The target is the DNA-binding domain of a methylated-DNA-[protein]-cysteine S-methyltransferase family protein from Arenivirga flava. Its site spans a helical surface and the loops beside it, and the binder is a helical miniprotein of 69 residues.

Target sequence: MPARASARPAPSPDAGPFEEPQPDDAEDFAGRVHELVVEIPPGRTMTYGEIAAALGSRASRMVGQVMSHSGGTLPWWRVVRSGGHPPLGHEEAALPHYEAEGTPVVPAGTIAGYRVDVARARWTPEG

Starting design: DELMEIFVEGLLPMSVPQLKKQLKVIRKMERALKREMKRNGPTKESEAMLDFLDEYEGTTEPRIHYLEQ

In silico complex, binder last:
């Protein structure tokens, strides 16, 4: 069977940019975040904003909420903040993963001292 | 950007009550900005500020969740 038959309808892209998901949509949103994050290949990353946009949302903070509540079993280090910064406070835990996967990192003037090189690491589901 | 990282690094030493106070300030700023955009229309500058506040909120709130565990 073609994969098209298993796809769930996405939220309308014409919904207002400030509209937050409804309770049932919030549960579906979390599932969609999980599905996308598990597809990010080793050595590649997406930002919170890129994940939100792929799911039809402008609210990257919602992706952050999902990851903080249920992201522990996911490849969470592959989801980075704008500019390639690992999740705040988890930079030491993330680094061995980047080293193991060959994720490109560069020096940064932050407390962590490094960030992911998003231009090289960026992954999109269709590219 | 460098400005975002200055703000988010400032969250690291904050207690849970301080973070909750910060979160309330962020949300108040977001509401005020959204009202301005509704009244006068969005601009490149207002959209960028809203994106900044969204990311700052999205970093602050998970920090609270982590520390409350």
């Amino acid at each position: 069977m073609p994969a098209r038959a298993s796809a769930r309808p996405a939220p309308s892209p014409d919904a207002g940019p400030f509209e937050e998901p409804q309770p049932d949509d919030a549960e579906d949103f979390a599932g969609r975040v999980h599905e996308l994050v598990v597809e990010i290949p080793p050595g590649r990353t997406m930002t919170y904003g890129e994940i939100a946009a792929a799911l039809g949302s402008r609210a990257s903070r919602m992706v952050g909420q999902v990851m903080s509540h249920s992201g522990g079993t996911l490849p969470w280090w592959r989801v980075v903040r704008s500019g390639g910064h690992p999740p705040l406070g988890h930079e030491e835990a993330a680094l061995p993963h980047y080293e193991a996967e060959g994720t490109p990192v560069v020096p940064a003037g932050t407390i962590a001292g490094y960030r992911v090189d998003v231009a090289r690491a960026r992954w999109t589901p269709e590219g | 950007d460098e400005l975002m990282e200055i703000f988010v690094e400032g969250l690291l030493p904050m207690s849970v009550p301080q973070l909750k106070k910060q979160l309330k300030v962020i949300r108040k700023m977001e509401r005020a900005l959204k009202r301005e955009m509704k009244r006068n229309g969005p601009t490149k500058e207002s959209e960028a500020m809203l994106d900044f506040l969204d990311e700052y909120e999205g970093t602050t709130e998970p920090r609270i969740h982590y520390l409350e565990q």

Every structure and every effect on binding described here comes from computation, not from an experiment.

On the target, the helical surface includes Y48, S60, R61, G64, Q65, S68 and H69, while the loops present R81, S82, H85, L88, H90, T110 and I111. The binder's first helix faces the loops: its E5 forms a salt bridge with R81, its E9 lies against T110 and I111, and its V8, L11 and L12 gather around L88. The binder's third helix runs along the helical surface, where its D54 and E57 pair with the target's R61.

Each mutation changes the binder, and each mutant is built on and compared with the running best, initially the starting design.

The first mutant combines E61Y and H65F in the third helix, and predicted binding is much weaker. The binder's Y61 still rests on the target's Q65 but loses the hydrogen bond that glutamate made. The binder's F65 keeps histidine's contact with the target's H69 and adds S68. The lost bond may matter, though the paired changes cannot be separated.

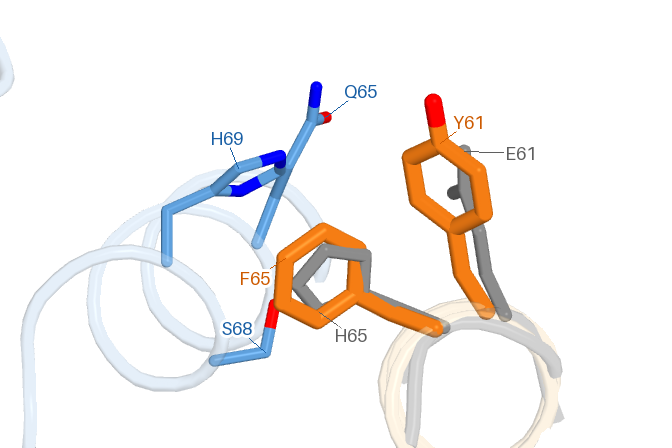
E61Y and H65F beside the target's Q65, S68 and H69, with old side chains in gray, new ones in orange and target residues in blue. Here and below, any dashes link polar atoms that lie close in one sampled model; the discussion ignores those that don't recur across predictions.

With E55Y and E57Q, predicted affinity decreases sharply, and the binder can no longer be placed reliably. Its E55 only grazed the target's S60, R81 and S82, but its E57 had a salt bridge with R61. Removing negative charge from a face that meets arginines is a plausible cause.

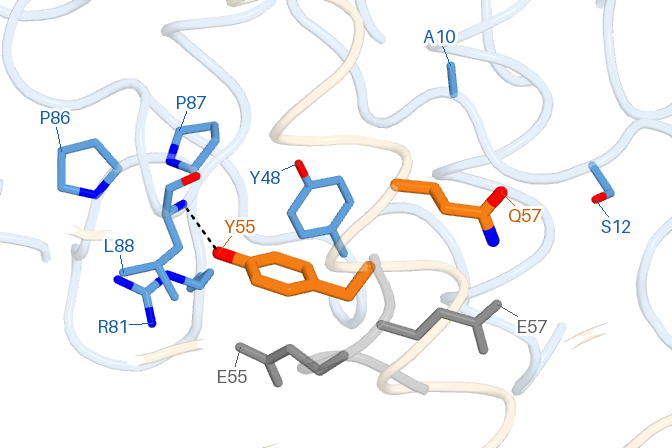
E55Y and E57Q, with target residues including Y48, R81 and L88.

G58Y with R63I gives a far poorer predicted binder, again without a trustworthy pose. The binder's G58 and R63 had only brushed the target's R61 and G89, respectively, so lost contacts explain little. A rigid tyrosine ring may fit badly where glycine sat.

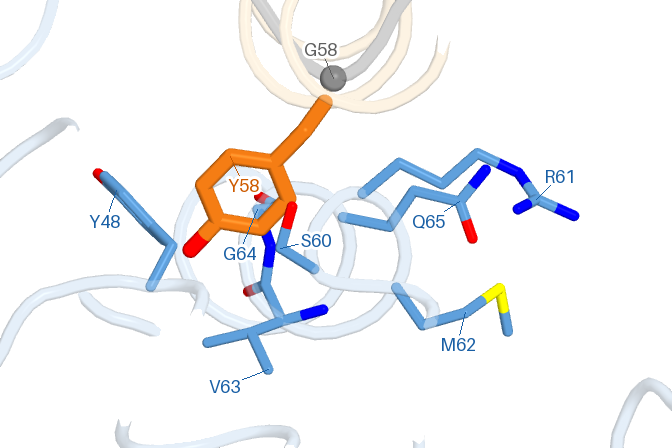
G58Y laid onto the earlier design's pose, near the target's Y48, S60, R61 and G64.

Next come G58M and H65F, and the modelled interface deteriorates badly. The binder's M58 reaches the target's Y48, S60 and R61, and its F65 lies on S68 and H69. Meanwhile, the binder's D54 loses its contact with the target's A59 and its hydrogen bonds to the backbone of S60 and R61. In this setting, the added packing may not repay that loss.

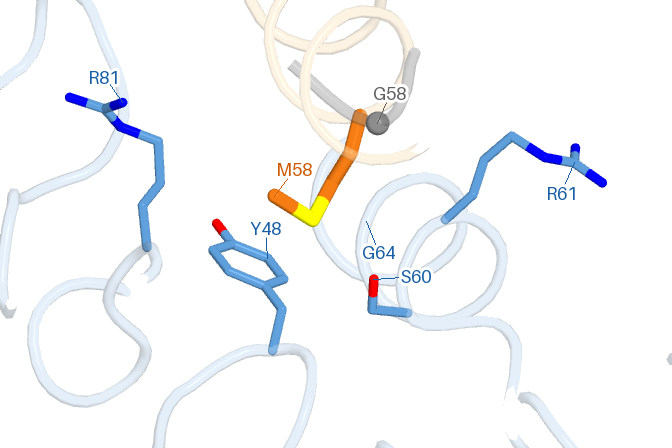
G58M among the target's Y48, S60, R61, G64 and R81.

The pairing of E5K and E55Y is predicted to be very harmful, and the pose becomes uncertain. Lysine puts a positive charge where the binder's E5 paired with the target's R81, while tyrosine removes another acid near that arginine. Both changes could make this patch less welcoming.

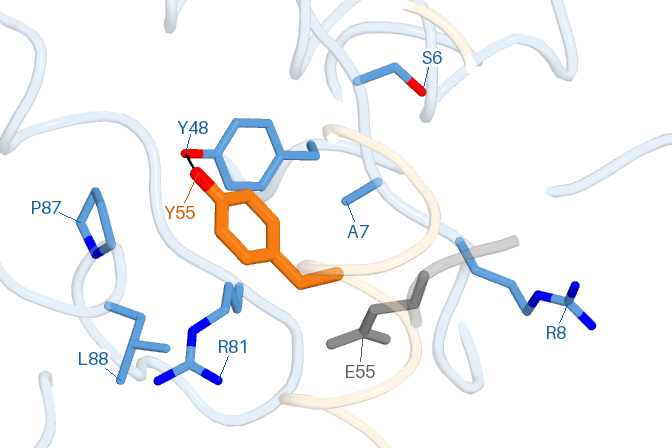
E55Y, with target residues including Y48, R81, P87 and L88.

When P62M accompanies H65F, predicted binding is stronger. The binder's P62 touched the target's S68; methionine instead extends to Y48 and G64, while the binder's F65 covers S68 and H69. Elsewhere, the binder's E47 gains a salt bridge with the target's R58, and its E61 stops packing against Q65. Methionine suits a surface made of an aromatic ring and a glycine, and replacing proline may also steady the helix. Both mutations are carried forward in the new running best.

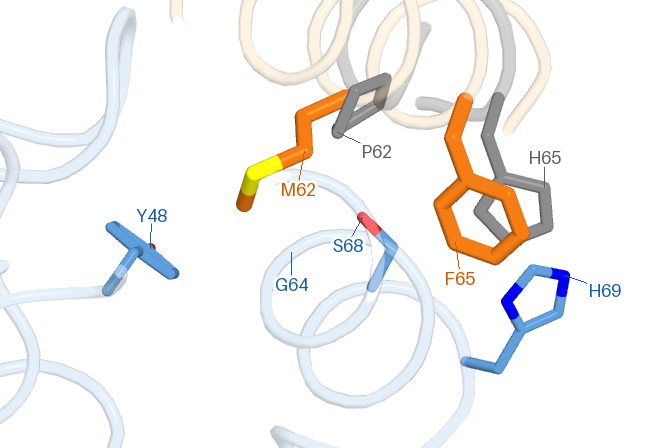
P62M and H65F with the target's Y48, G64, S68 and H69.

D1N together with the reversion F65H makes a much poorer predicted binder, with no dependable placement. The binder's D1 had only skimmed the target's S82 and G83, whereas its F65 lay against S68 and H69. Either the terminal charge or the phenyl ring could matter, and the contacts do not say which.

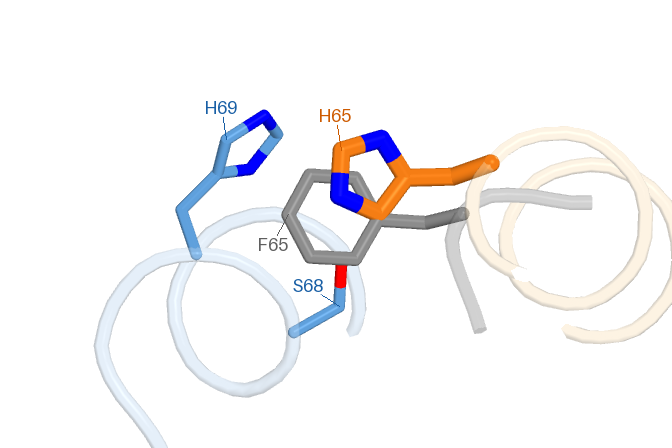
F65H next to the target's S68 and H69.

Predicted affinity decreases steeply with E55L and F65Y, and the model cannot settle on a pose. In the running best, the binder's E55 hydrogen-bonds to both the side chain and backbone of the target's S82. Leucine can do neither, which seems a greater disruption than adding a hydroxyl to the binder's ring at 65.

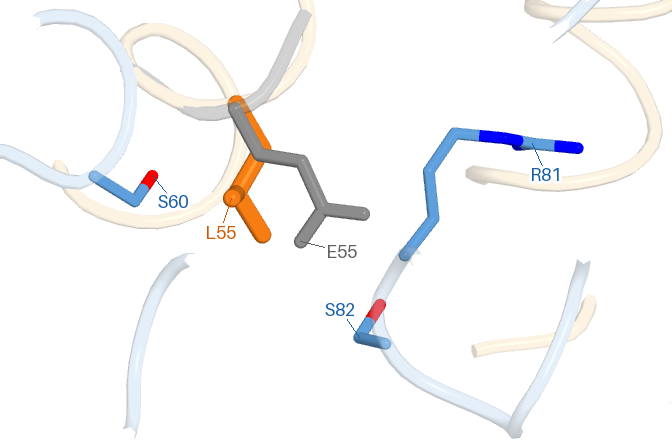
E55L laid onto the earlier design's pose, beside the target's S60, R81 and S82.

After D1F and E5D, the modelled interface deteriorates greatly. The binder's F1 finds the target's G109 and T110. Its D5 still touches H85 and T110 and now hydrogen-bonds to H85, but the salt bridge with R81 is gone, as is the one between the binder's E47 and the target's R58. Aspartate keeps the charge but seems too short to stand in for glutamate.

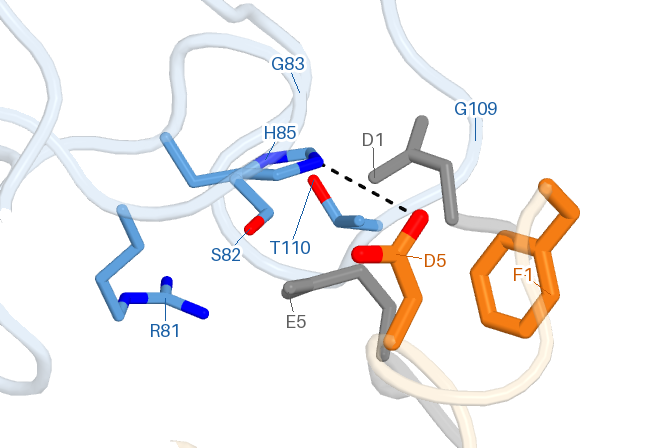
D1F and E5D, with target residues including R81, H85, G109 and T110.

G58M returns, now with I64K, and predicted affinity increases. The binder's M58 settles against the target's Y48, S60, R61 and G64, while position 64 of the binder has no steady contact before or after. The binder's E55 gains packing on the target's S82, and its E61 regains packing on Q65. In exchange, its L50 leaves the target's F18, and its D54 gives up packing and a backbone hydrogen bond at R61.

The earlier G58M mutant lacked both M62 and K64. The neighboring methionines may work together over the target's Y48, or lysine may simply suit a position away from the interface. Both new mutations join the running best.

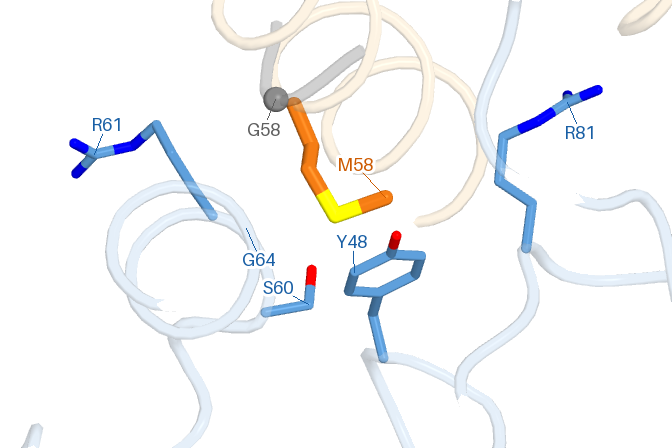
G58M alongside the target's Y48, S60, R61, G64 and R81.

For E5W with E55T, predicted binding is far weaker and the pose is unreliable. By now, the binder's E5 and E55 each form a salt bridge with the target's R81. Neither tryptophan nor threonine carries a charge, so this mutant probably strips that arginine of its partners.

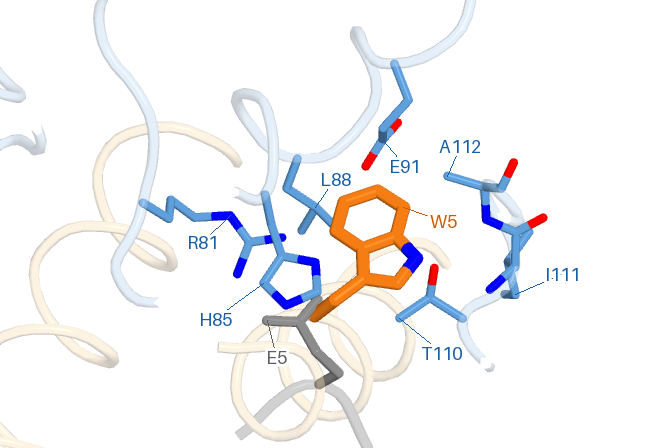
E5W laid onto the earlier design's pose, near the target's R81, H85, T110 and I111.

E61S and M62Y together are predicted to be strongly harmful. The binder's S61 loses glutamate's hydrogen bond and packing with the target's Q65. Its Y62 lies on the target's S68 and P87 instead of Y48 and G64, and its R63 picks up L88. Serine appears too short, and tyrosine seems unable to use methionine's spot.

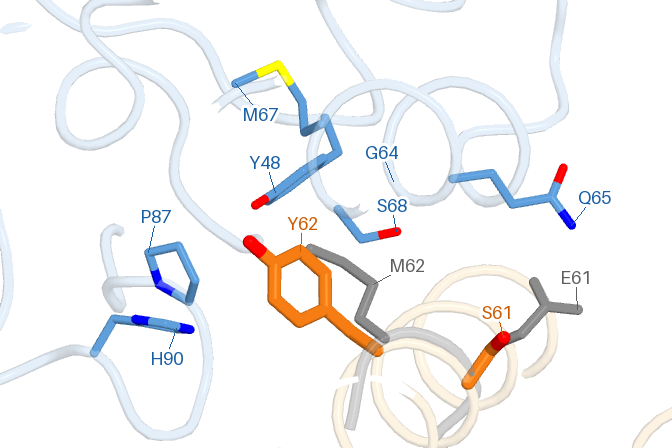
E61S and M62Y, with target residues including Y48, G64, Q65, S68 and P87.

The mutant carrying M4F and E57R is a much poorer predicted binder, and its position on the target is unclear. The binder's M4 hardly met the target's R81, but its E57 packed against R61 and formed a salt bridge with it. Setting one arginine opposite another is the likelier problem.

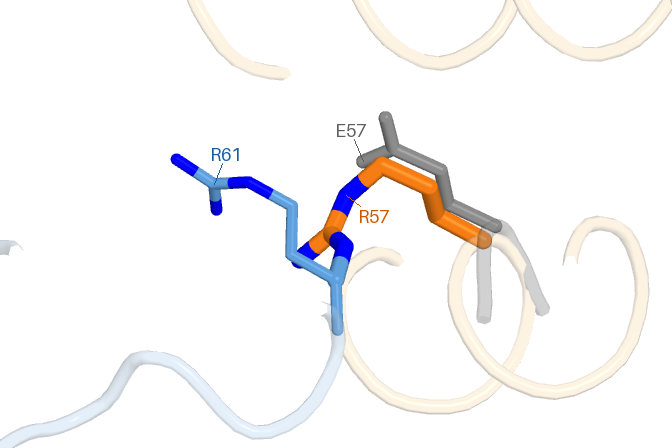
E57R beside the target's R61.

Combining E9V with E55S brings a large decrease in predicted affinity and no convincing pose. The binder's E9 had packed on the target's T110 and I111 and hydrogen-bonded to the backbone of I111, while its E55 held R81 and S82. Both replacements are short and uncharged, so hold on both loops may suffer.

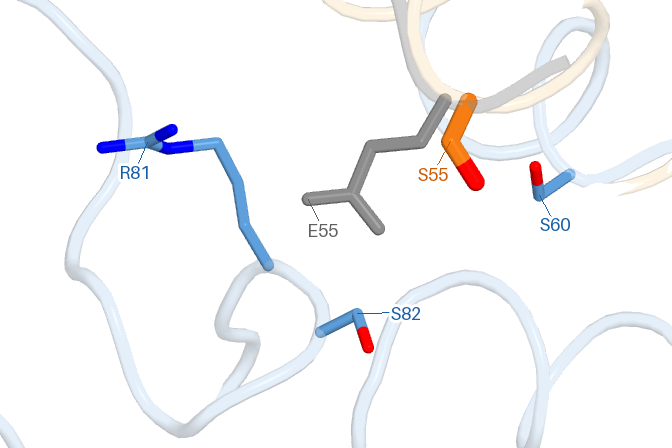
E55S near the target's S60, R81 and S82.

With L12F and F65Y, predicted binding is weaker. The binder's F12 stays on the target's L88, and its Y65 stays on S68 and H69. Its R63 gains contact with L88, while its E61 loses packing on Q65. The larger side chains reach nothing new, and these small shifts do not clearly explain the decline.

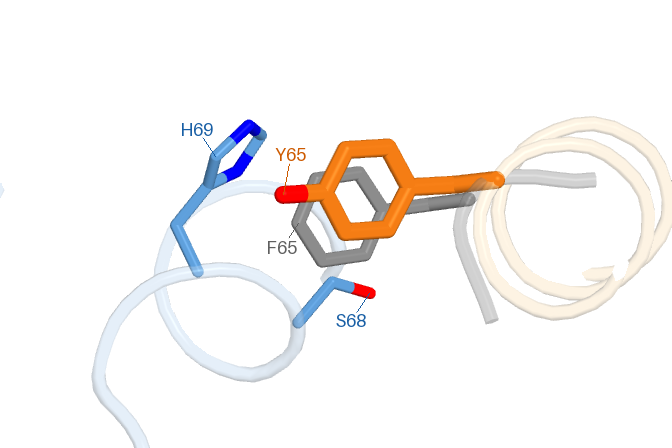
F65Y against the target's S68 and H69.

D1K plus V8Y is predicted to be harmful. In the running best, the binder's D1 hydrogen-bonds to and packs on the target's H85, whereas lysine makes no lasting contact. The binder's Y8 only glances off the target's R81 and L88, where valine sat against L88, suggesting that the ring fits poorly. The binder's E55 gains packing on R81, and its E61 loses packing on Q65.

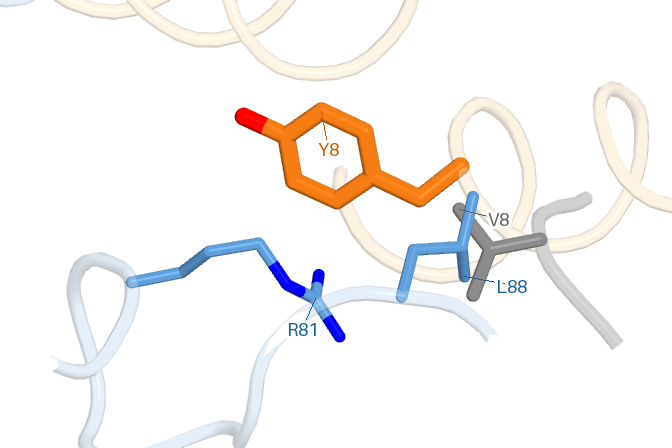
V8Y near the target's R81 and L88.

F65H with Y66Q is predicted to be harmless, scarcely differing from the running best. The binder's H65 touches the target's S68 and H69 just as phenylalanine did. Its Q66 trades tyrosine's packing on the target's H90 for hydrogen bonds to H90 and the backbone of L88. The binder's E61 also gains a salt bridge with the target's R61 while losing packing on Q65. Polar contacts may be making up for aromatic ones, but with no clear gain, neither mutation is kept.

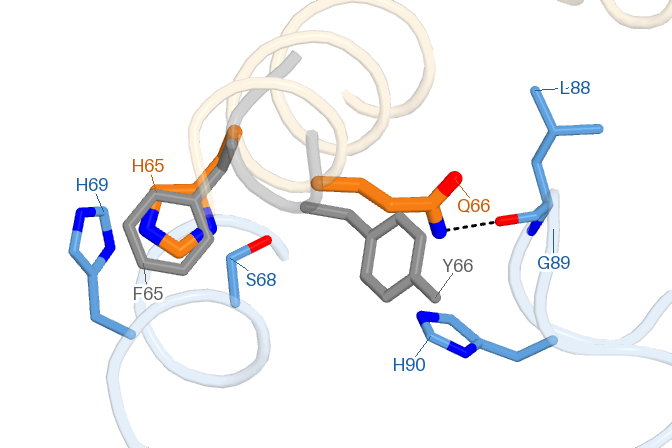
F65H and Y66Q with the target's S68, H69, L88, G89 and H90.

Predicted affinity is essentially unchanged by E9Q and E61I. The binder's Q9 keeps contact with the target's I111 but loses T110 and the backbone hydrogen bond. Its I61 gives up the hydrogen bond to the target's Q65 and packs against both Q65 and R61. Neither bond appears essential, so the earlier losses with tyrosine and serine at binder position 61 may reflect fit or their partner mutations. The running best stays as it is.

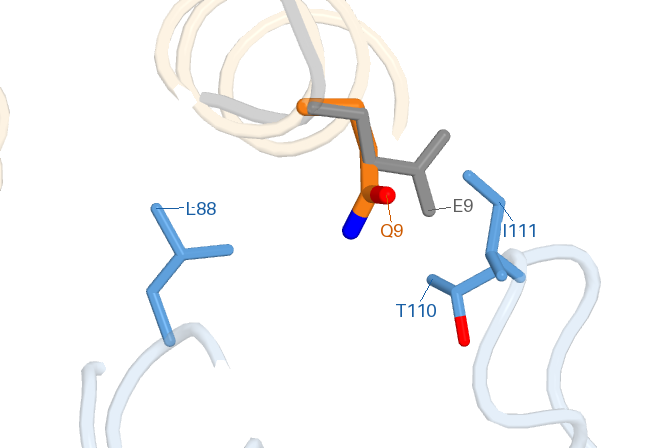
E9Q beside the target's L88, T110 and I111.

The best design overall carries G58M, P62M, I64K and H65F. It is a far better predicted binder than the starting design, and its interface is modelled with confidence.

Final design: DELMEIFVEGLLPMSVPQLKKQLKVIRKMERALKREMKRNGPTKESEAMLDFLDEYEMTTEMRKFYLEQ

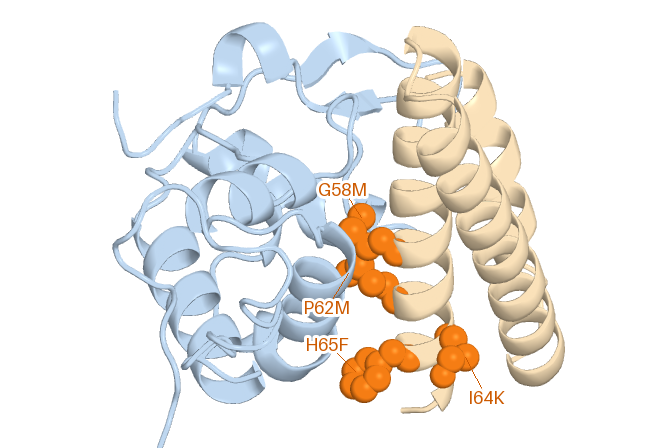
The whole final complex, with the target in pale blue, the binder in pale orange and the side chains that differ from the start as orange spheres.

For this target, the predictions favor acids facing its arginines: glutamates at binder positions 5 and 55 for R81, the latter also bonding to S82, and at 57 for R61. Every mutant that replaced one of these fared much worse, although each carried another mutation too. The binder's D1 and D54 add hydrogen bonds to the target's H85 and S60.

Between these polar anchors, the predictions favor flexible hydrophobic side chains, with methionines at binder positions 58 and 62 covering the target's Y48 and G64. The one at 58 was part of a gain only alongside M62 and K64. Around the target's L88, they favor keeping the binder's compact V8, L11, L12 and T59.

There seems to be more freedom elsewhere. In the pairs tested, the binder accepts phenylalanine or histidine at 65 against the target's S68 and H69, tyrosine or glutamine at 66 against H90, glutamate or isoleucine at 61 against Q65, and glutamate or glutamine at 9 against I111. The predictions argue against shortening, neutralizing or reversing the anchoring glutamates, and against bulky aromatic rings at binder positions 8, 12, 58, 61 and 62.